The target is a TrkA family potassium uptake protein from the Terrabacteria group: MSQSLYILVVGCGRLGAALANRLSQLGHSVVVVDINEAAFRALSSDFGGFQQVGDAAELSVLRQADIHRADALLAVTGEDTLNLMVAQVARMVFQVSYRYRLADSLWIFVAR

The starting design was an 83-residue minibinder: MKELDNYPGLGSEDGEPGIGAKIKKIKNKELKKLFIKEFKLFNKYMILKKSGKSSKEELQKYENELFEIYEKLFDLYKKIRKQ

Here is the predicted structure of the unmutated complex.
């Protein structure tokens, strides 16, 4: 059996939506966070996850998205400073030294 | 342009500059100071955690200090963004 993960995608621009759509198609539980509700229009019609409107510059928004239960977090807001701040919180919450980057505007943390 | 080495103690990276290099590029001085403070404190925390020699109480003290910095970082970022 493939393992279903809980994945938090912070930012729903073009890259964030593409990642969220793909992860949802793979059977994972995906929560996508964006301050602009209109950004969720980039999600496919068969996206099976949750959409959370919120400012990722608020720790409460990350907590509402259940970051403590997430198996992974992707920080892809398009704002490098915000991505760095979210990444710092994620690495502390996940209690890991592991970090993976695909590009300057994308951070991935895996809790396990 | 030569980027500074990044030794995050956080795990492997794909060869891109890490958090330290990104912090050095931050222009806002107050924000940069908070990022540097977090970076140093987190590195100390991870060294102590990996050693296995620190008490749970001591590690909790570091965790509390780190979350105080995160709150300050977020507050300052939102303040700057409004300007």
């Amino acid at each position: 059996m493939s393992q279903s993960l809980y994945i938090l995608v912070v930012g729903c621009g073009r890259l964030g939506a593409a990642l969220a759509n793909r992860l949802s198609q793979l059977g994972h539980s995906v929560v996508v966070v964006d301050i602009n509700e209109a950004a969720f229009r980039a999600l496919s019609s068969d996206f099976g996850g949750f959409q959370q409107v919120g400012d990722a510059a608020e720790l409460s928004v990350l907590r509402q998205a259940d970051i403590h239960r997430a198996d992974a977090l992707l920080a892809v807001t398009g704002e490098d400073t915000l991505n760095l701040m979210v990444a710092q919180v994620a690495r502390m919450v996940f209690q890991v030294s592991y970090r993976y980057r695909l590009a300057d505007s994308l951070w991935i943390f895996v809790a396990r | 342009m030569k980027e500074l080495d990044n030794y995050p103690g956080l795990g492997s990276e794909d060869g891109e500059p890490g958090i330290g290099a990104k912090i050095k590029k931050i222009k806002n001085k107050e924000l940069k100071k908070l990022f540097i403070k977090e970076f140093k404190l987190f590195n100390k925390y991870m060294i102590l955690k990996k050693s296995g020699k620190s008490s749970k109480e001591e590690l909790q003290k570091y965790e509390n200090e780190l979350f105080e910095i995160y709150e300050k970082l977020f507050d300052l970022y939102k303040k700057i963004r409004k300007q």

The site centred on a target helix presenting nonpolar L84, M85, V89 and M92 among polar Q88, R91 and Q95, with target residues D55 to L59 alongside. The binder covered it mainly with helices 3 and 4. Structures and rankings alike came from computed predictions of the interface, not from measured affinities. Each trial altered the best design so far, and its substitutions were carried forward only if it ranked better.

## Trial 1: L10H/K78Y

L10H/K78Y left the ranking about the same. In binder helix 4, Y78 gave up lysine's salt bridge to target E58 and lay against target D55, A57 and E58. Salt bridges that formed elsewhere may have compensated. Binder loop position 10 had little contact with either side chain.

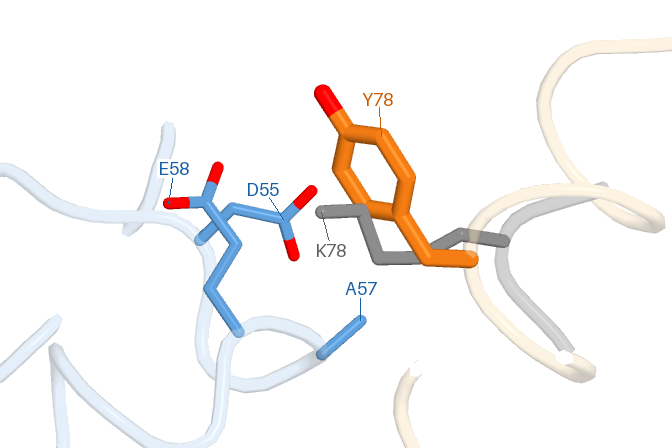
K78Y near target D55, A57 and E58, with the old side chain gray, the new one orange and target residues blue. Throughout, dashed lines are the polar contacts of just the one model drawn; the text counts only contacts that most of the models share.

## Trial 2: P8I/F35L

P8I/F35L ranked better and was kept. Unlike proline, binder loop residue I8 settled against target L74 and I108. In helix 3, the smaller L35 retained target L84 but released T81, M85 and Q88, and the binder shifted, bringing its I26 onto target T81. The new nonpolar contacts plausibly helped, although neither substitution was tested alone.

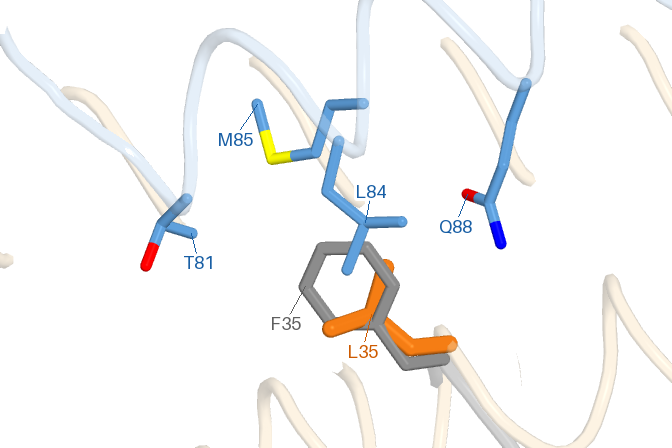
F35L with target T81, L84, M85 and Q88.

## Trial 3: K22V/F74Y

With K22V/F74Y, the design ranked far worse. Binder K22, in helix 2, had rested on target L84 and W107, and binder F74, in helix 4, among target A57, L59, L62, M85 and V89. The variant could not be placed reliably, and this trial alone could not assign blame.

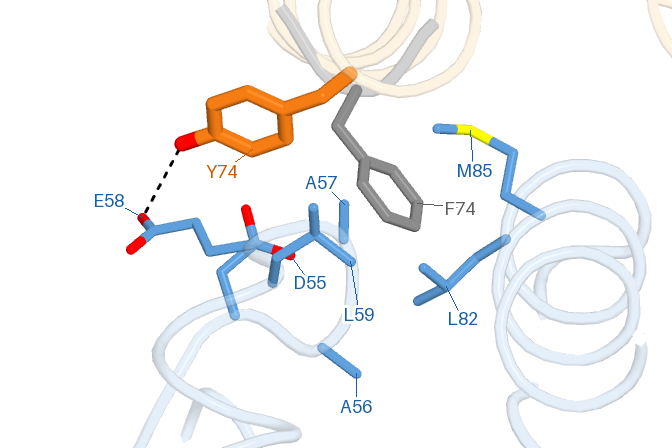
F74Y with nearby target residues including A57, L59 and M85.

## Trial 4: I26L

I26L ranked far worse. This binder loop residue now only grazed target T81, and binder L35 lost target L84. Isoleucine branches closer to the backbone than its isomer leucine, so shape may matter here, but these modest contact changes do not explain so large a drop.

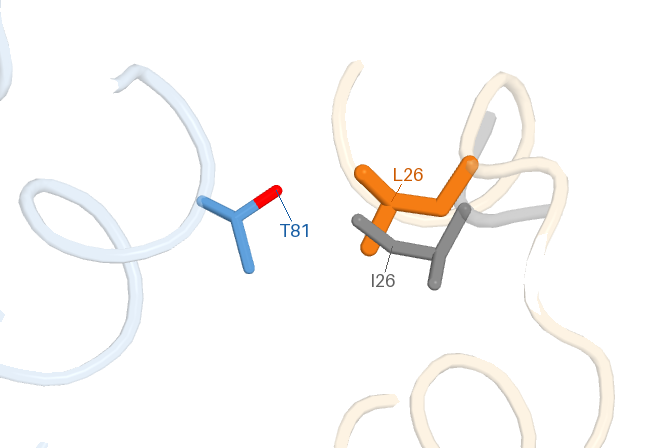
I26L beside target T81.

## Trial 5: F42H

The F42H variant ranked worse. Histidine, in binder helix 3, still lay against target R91 and M92, but the binder moved, breaking its E38 salt bridge to target R91 and its Y45 hydrogen bond to target Q95. A polar ring probably suited methionine and the hydrocarbon stem of arginine less well.

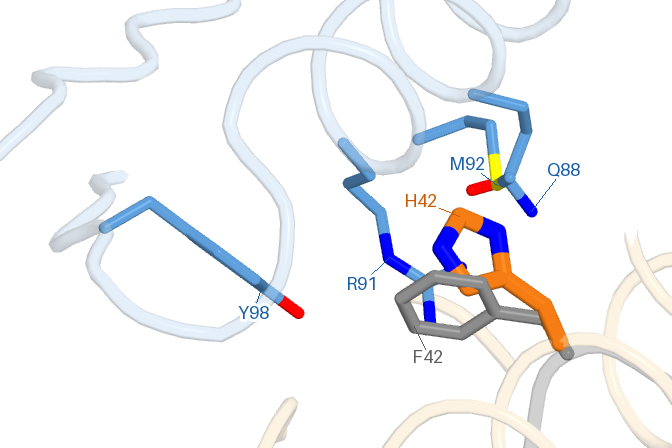
F42H with target Q88, R91, M92 and Y98.

## Trial 6: Y7W/E63V

Y7W/E63V ranked better, becoming the best design so far. In binder helix 1, Y7 had hydrogen-bonded to target R22, whereas W7 met the aromatic target residues W107 and F109. In helix 4, V63 touched target V96 where glutamate had touched target M92. Both substitutions paired nonpolar surfaces, and either could account for the gain.

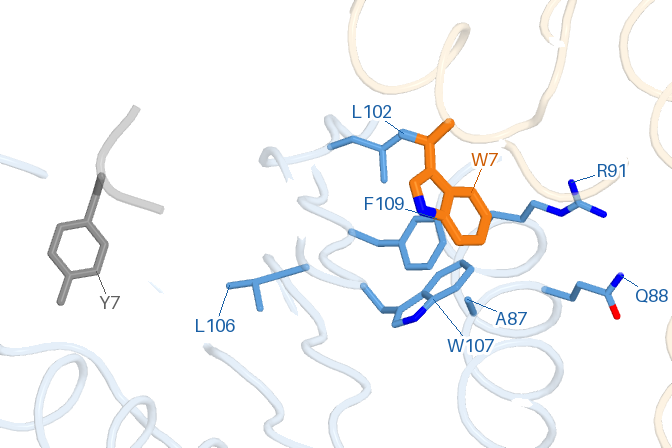
Y7W near target R91, W107 and F109, with the old binder laid onto the new pose.

## Trial 7: E38H/K49L

E38H/K49L ranked worse. In binder helix 3, H38 still hydrogen-bonded to target Q88 but lacked glutamate's salt bridge to target R91. Binder L49 exchanged a hydrogen bond to the target Q95 backbone for packing against target Q95, Y100, R101 and L102. The pose shifted, and the added contacts apparently did not repay the losses.

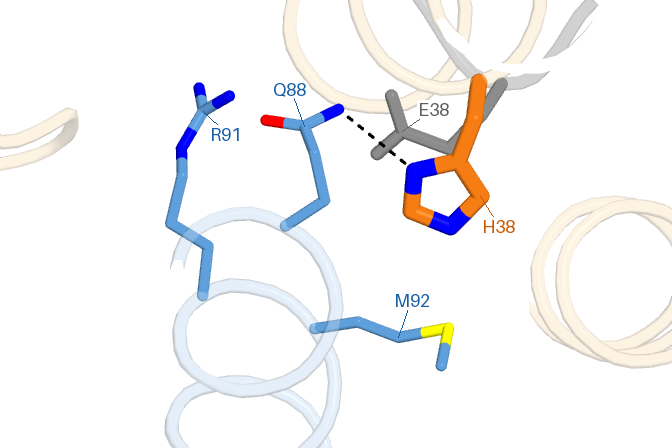
E38H with target Q88, R91 and M92.

## Trial 8: E38L/F39K

The pair E38L/F39K also ranked worse. Binder E38 had engaged target Q88 and R91, and binder F39 had brushed the latter, but neither replacement held a lasting contact. Together with trial 7, this suggests that glutamate suits position 38, though it was never changed alone.

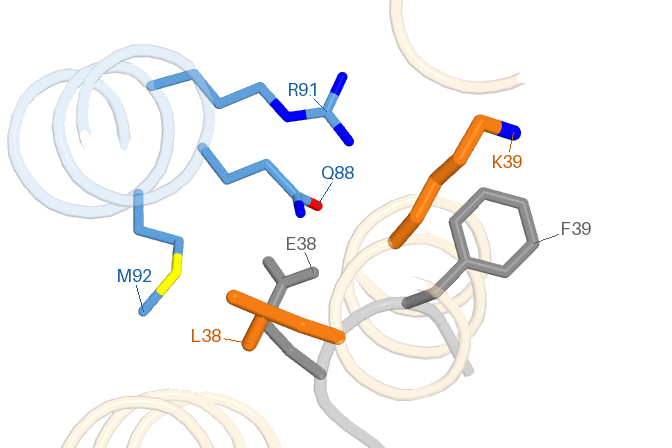
E38L/F39K with target Q88, R91 and M92.

## Trial 9: F42M

F42M ranked about level with the best design so far. Binder M42 preserved packing on target R91 and M92, so the contrast with histidine suggests that nonpolar character mattered more than a ring. The salt bridge from binder E38 to target R91 disappeared here too, implying that it was not indispensable.

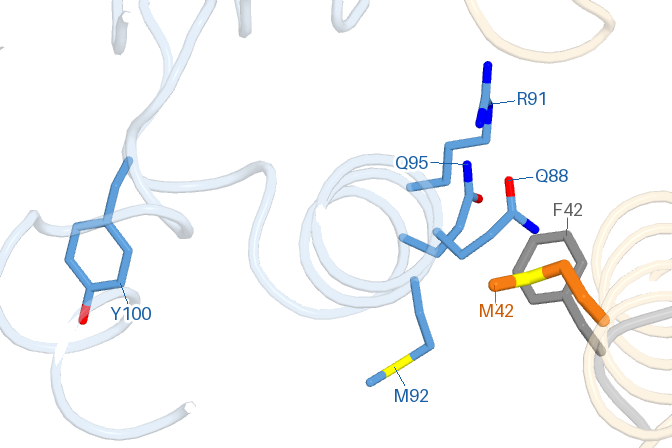
F42M with target Q88, R91, M92, Q95 and Y100.

## Trial 10: L4V/L31Y

After L4V/L31Y, the design ranked far worse. Binder position 4, in helix 1, made no stable target contact before or after. In helix 3, the larger Y31 reached target T81 and M85, while binder F74 and K78 lost interactions with target E58. Crowding or disturbed packing within the binder is possible, but the contacts leave the cause open.

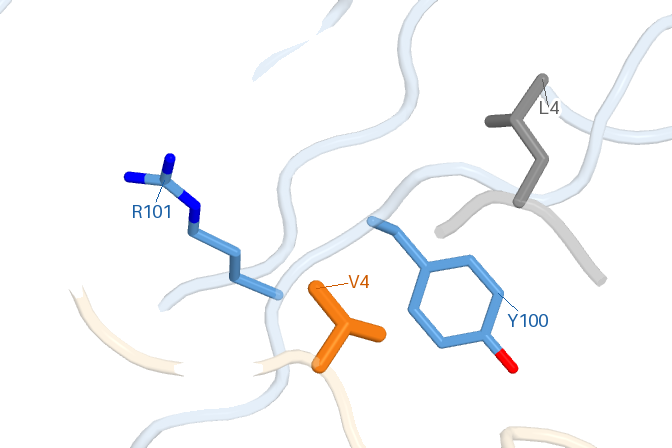
L4V with target Y100 and R101, the old binder laid onto the new pose.

## Trial 11: Y70H/F74Q

Y70H/F74Q ranked worse. In binder helix 4, H70 lost target L59 and M92 and the hydrogen bond to the target Q88 backbone. Binder Q74 hydrogen-bonded to the target L59 backbone but no longer reached target L62, M85 or V89. Smaller, polar side chains probably covered this hydrophobic patch poorly.

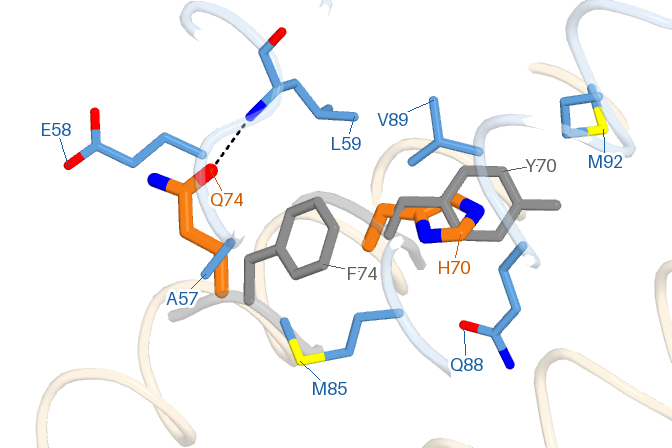
Y70H/F74Q with target residues including L59, M85, Q88, V89 and M92.

## Trial 12: F74Y

On its own, F74Y ranked better and was carried forward. Binder Y74 retained all of phenylalanine's packing partners and added a hydrogen bond to the target M85 backbone, a likely source of the gain. As the pose adjusted, binder Y77 also hydrogen-bonded to target E79. This points to K22V as the liability in trial 3, although the surrounding design had since changed.

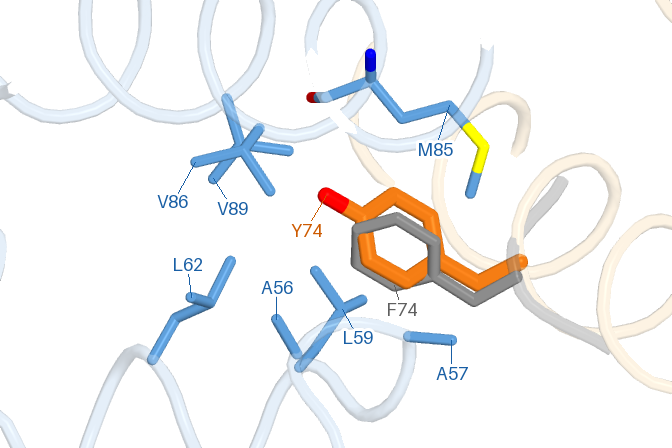
F74Y among target residues including A57, L59, L62, M85 and V89.

## Trial 13: K22F

K22F ranked far worse. Binder K22 had lain along target L84 and V110, and with phenylalanine no dependable complex emerged. Lysine offers a slender, flexible hydrocarbon chain whose charged tip can remain in water, a combination that a rigid ring presumably could not replace.

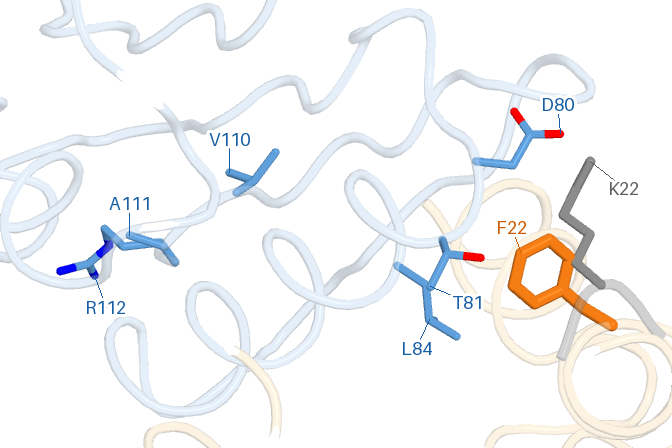
K22F near target D80, L84, V110 and R112.

## Trial 14: E3A/Y74T

The E3A/Y74T variant ranked far worse, and its placement was uncertain. Binder E3, in helix 1, had only skimmed target R22, whereas binder Y74 had filled the patch around target L59, M85 and V89. Losing the large ring is the likelier cause, though the substitutions were not separated.

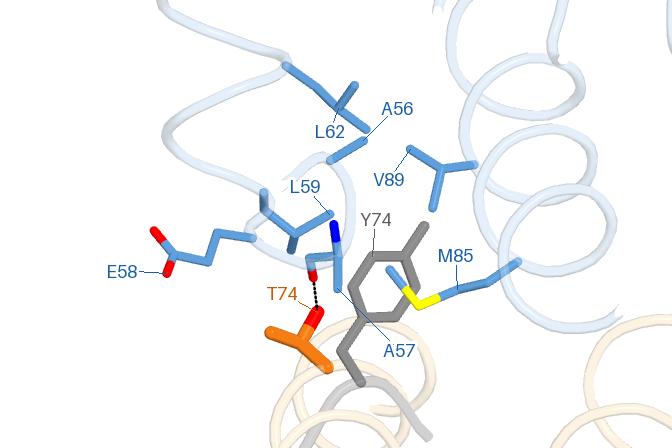
Y74T among target residues including L59, L62, M85 and V89.

## Trial 15: K22R/E71R

K22R/E71R ranked far worse, leaving no trustworthy arrangement to inspect. Binder K22 had contacted target L84 and V110, and binder E71, in helix 4, had contacted target L59. Arginine kept the charge at position 22 with a broader tip and reversed it at position 71, and either change might have been responsible.

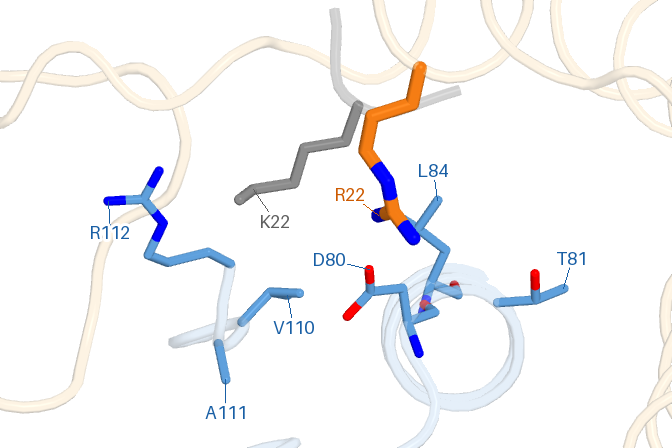
K22R near target L84, V110 and R112, with the variant laid onto the earlier design's pose.

## Trial 16: Y77L

With Y77L alone, the design ranked far worse. In binder helix 4, Y77 had spanned target A57, T81, L82 and M85 while hydrogen-bonding to target E79. Leucine is shorter and has no hydroxyl, which may be why no convincing binding mode was predicted.

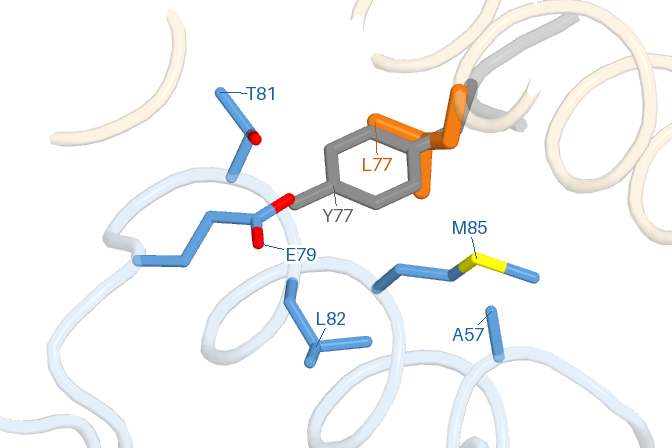
Y77L with target A57, E79, T81, L82 and M85.

## Trial 17: I23H

I23H likewise ranked far worse and could not be positioned with confidence. Binder I23, in helix 2, had sat against target L84. A flat, polar imidazole was probably a poor partner for that leucine, and may also have unsettled the binder's own packing.

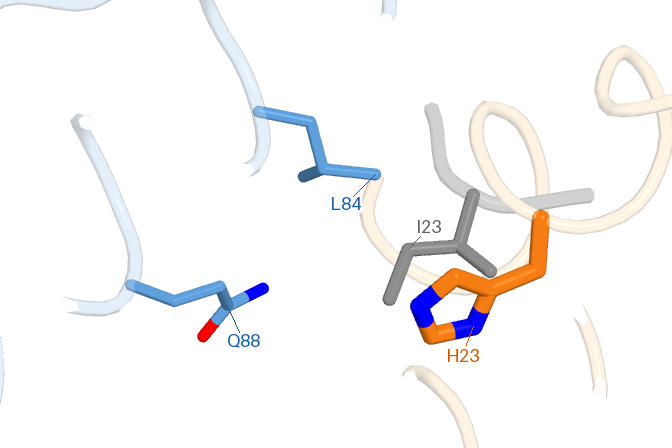
I23H with target L84 and Q88.

## Trial 18: Y45F

Y45F made little difference to the ranking and was not kept. In binder helix 3, phenylalanine lay against target M92 and Q95 as tyrosine had, suggesting that the hydroxyl contributed little.

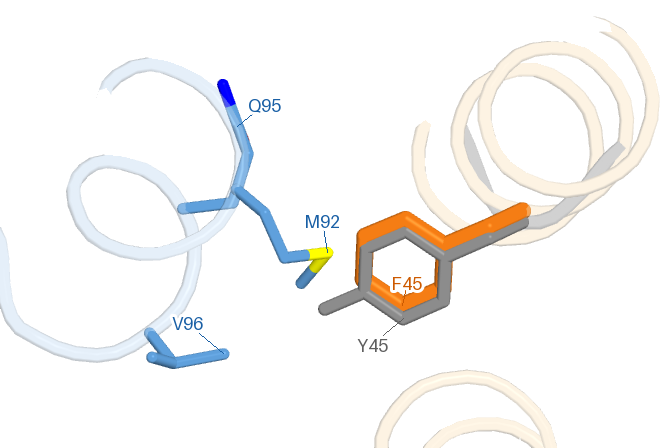
Y45F with target M92, Q95 and V96.

## The final design

The overall best came from trial 12 and carried Y7W/P8I/F35L/E63V/F74Y. It ranked far better than the start, and its interface was confidently predicted.

Final sequence: MKELDNWIGLGSEDGEPGIGAKIKKIKNKELKKLLIKEFKLFNKYMILKKSGKSSKEELQKYVNELFEIYEKLYDLYKKIRKQ

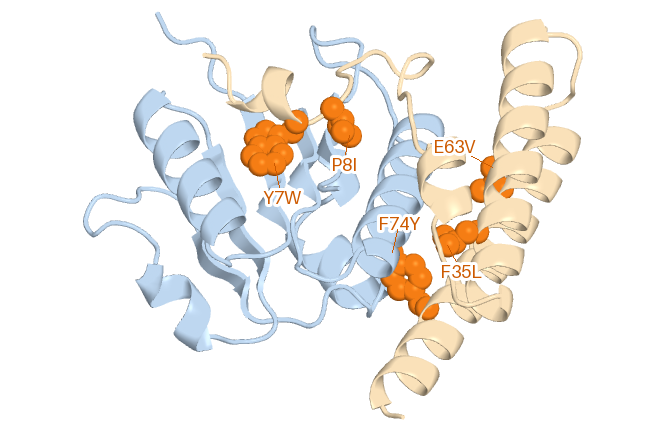
The final complex, with the target pale blue, the binder pale orange and side chains that differ from the start as orange spheres.

## What this target wants

The predictions favored large aromatic side chains on binder helix 4 that combine packing with hydrogen bonding. Binder Y70, Y74 and Y77 covered the surface around target M85 and V89 while bonding to the target's Q88 backbone, M85 backbone and E79, respectively. Single substitutions supported tyrosine at positions 74 and 77 most directly.

On binder helix 3, they favored a nonpolar residue at 42, phenylalanine or methionine, against target R91 and M92, and probably glutamate at 38 facing target Q88 and R91. Position 45 accepted tyrosine or phenylalanine. Around target T81 and L84, binder K22, I23 and I26 were best left alone, since every variant altering one ranked far worse. Nonpolar residues at binder positions 7, 8, 35 and 63 were favored in the pairs tested, with W7 and I8 ending up against target F109.

The changes to avoid, by these predictions, were shrinking the helix 4 aromatics, putting histidine at nonpolar contacts, and treating similar side chains, even isoleucine and leucine, as automatically interchangeable.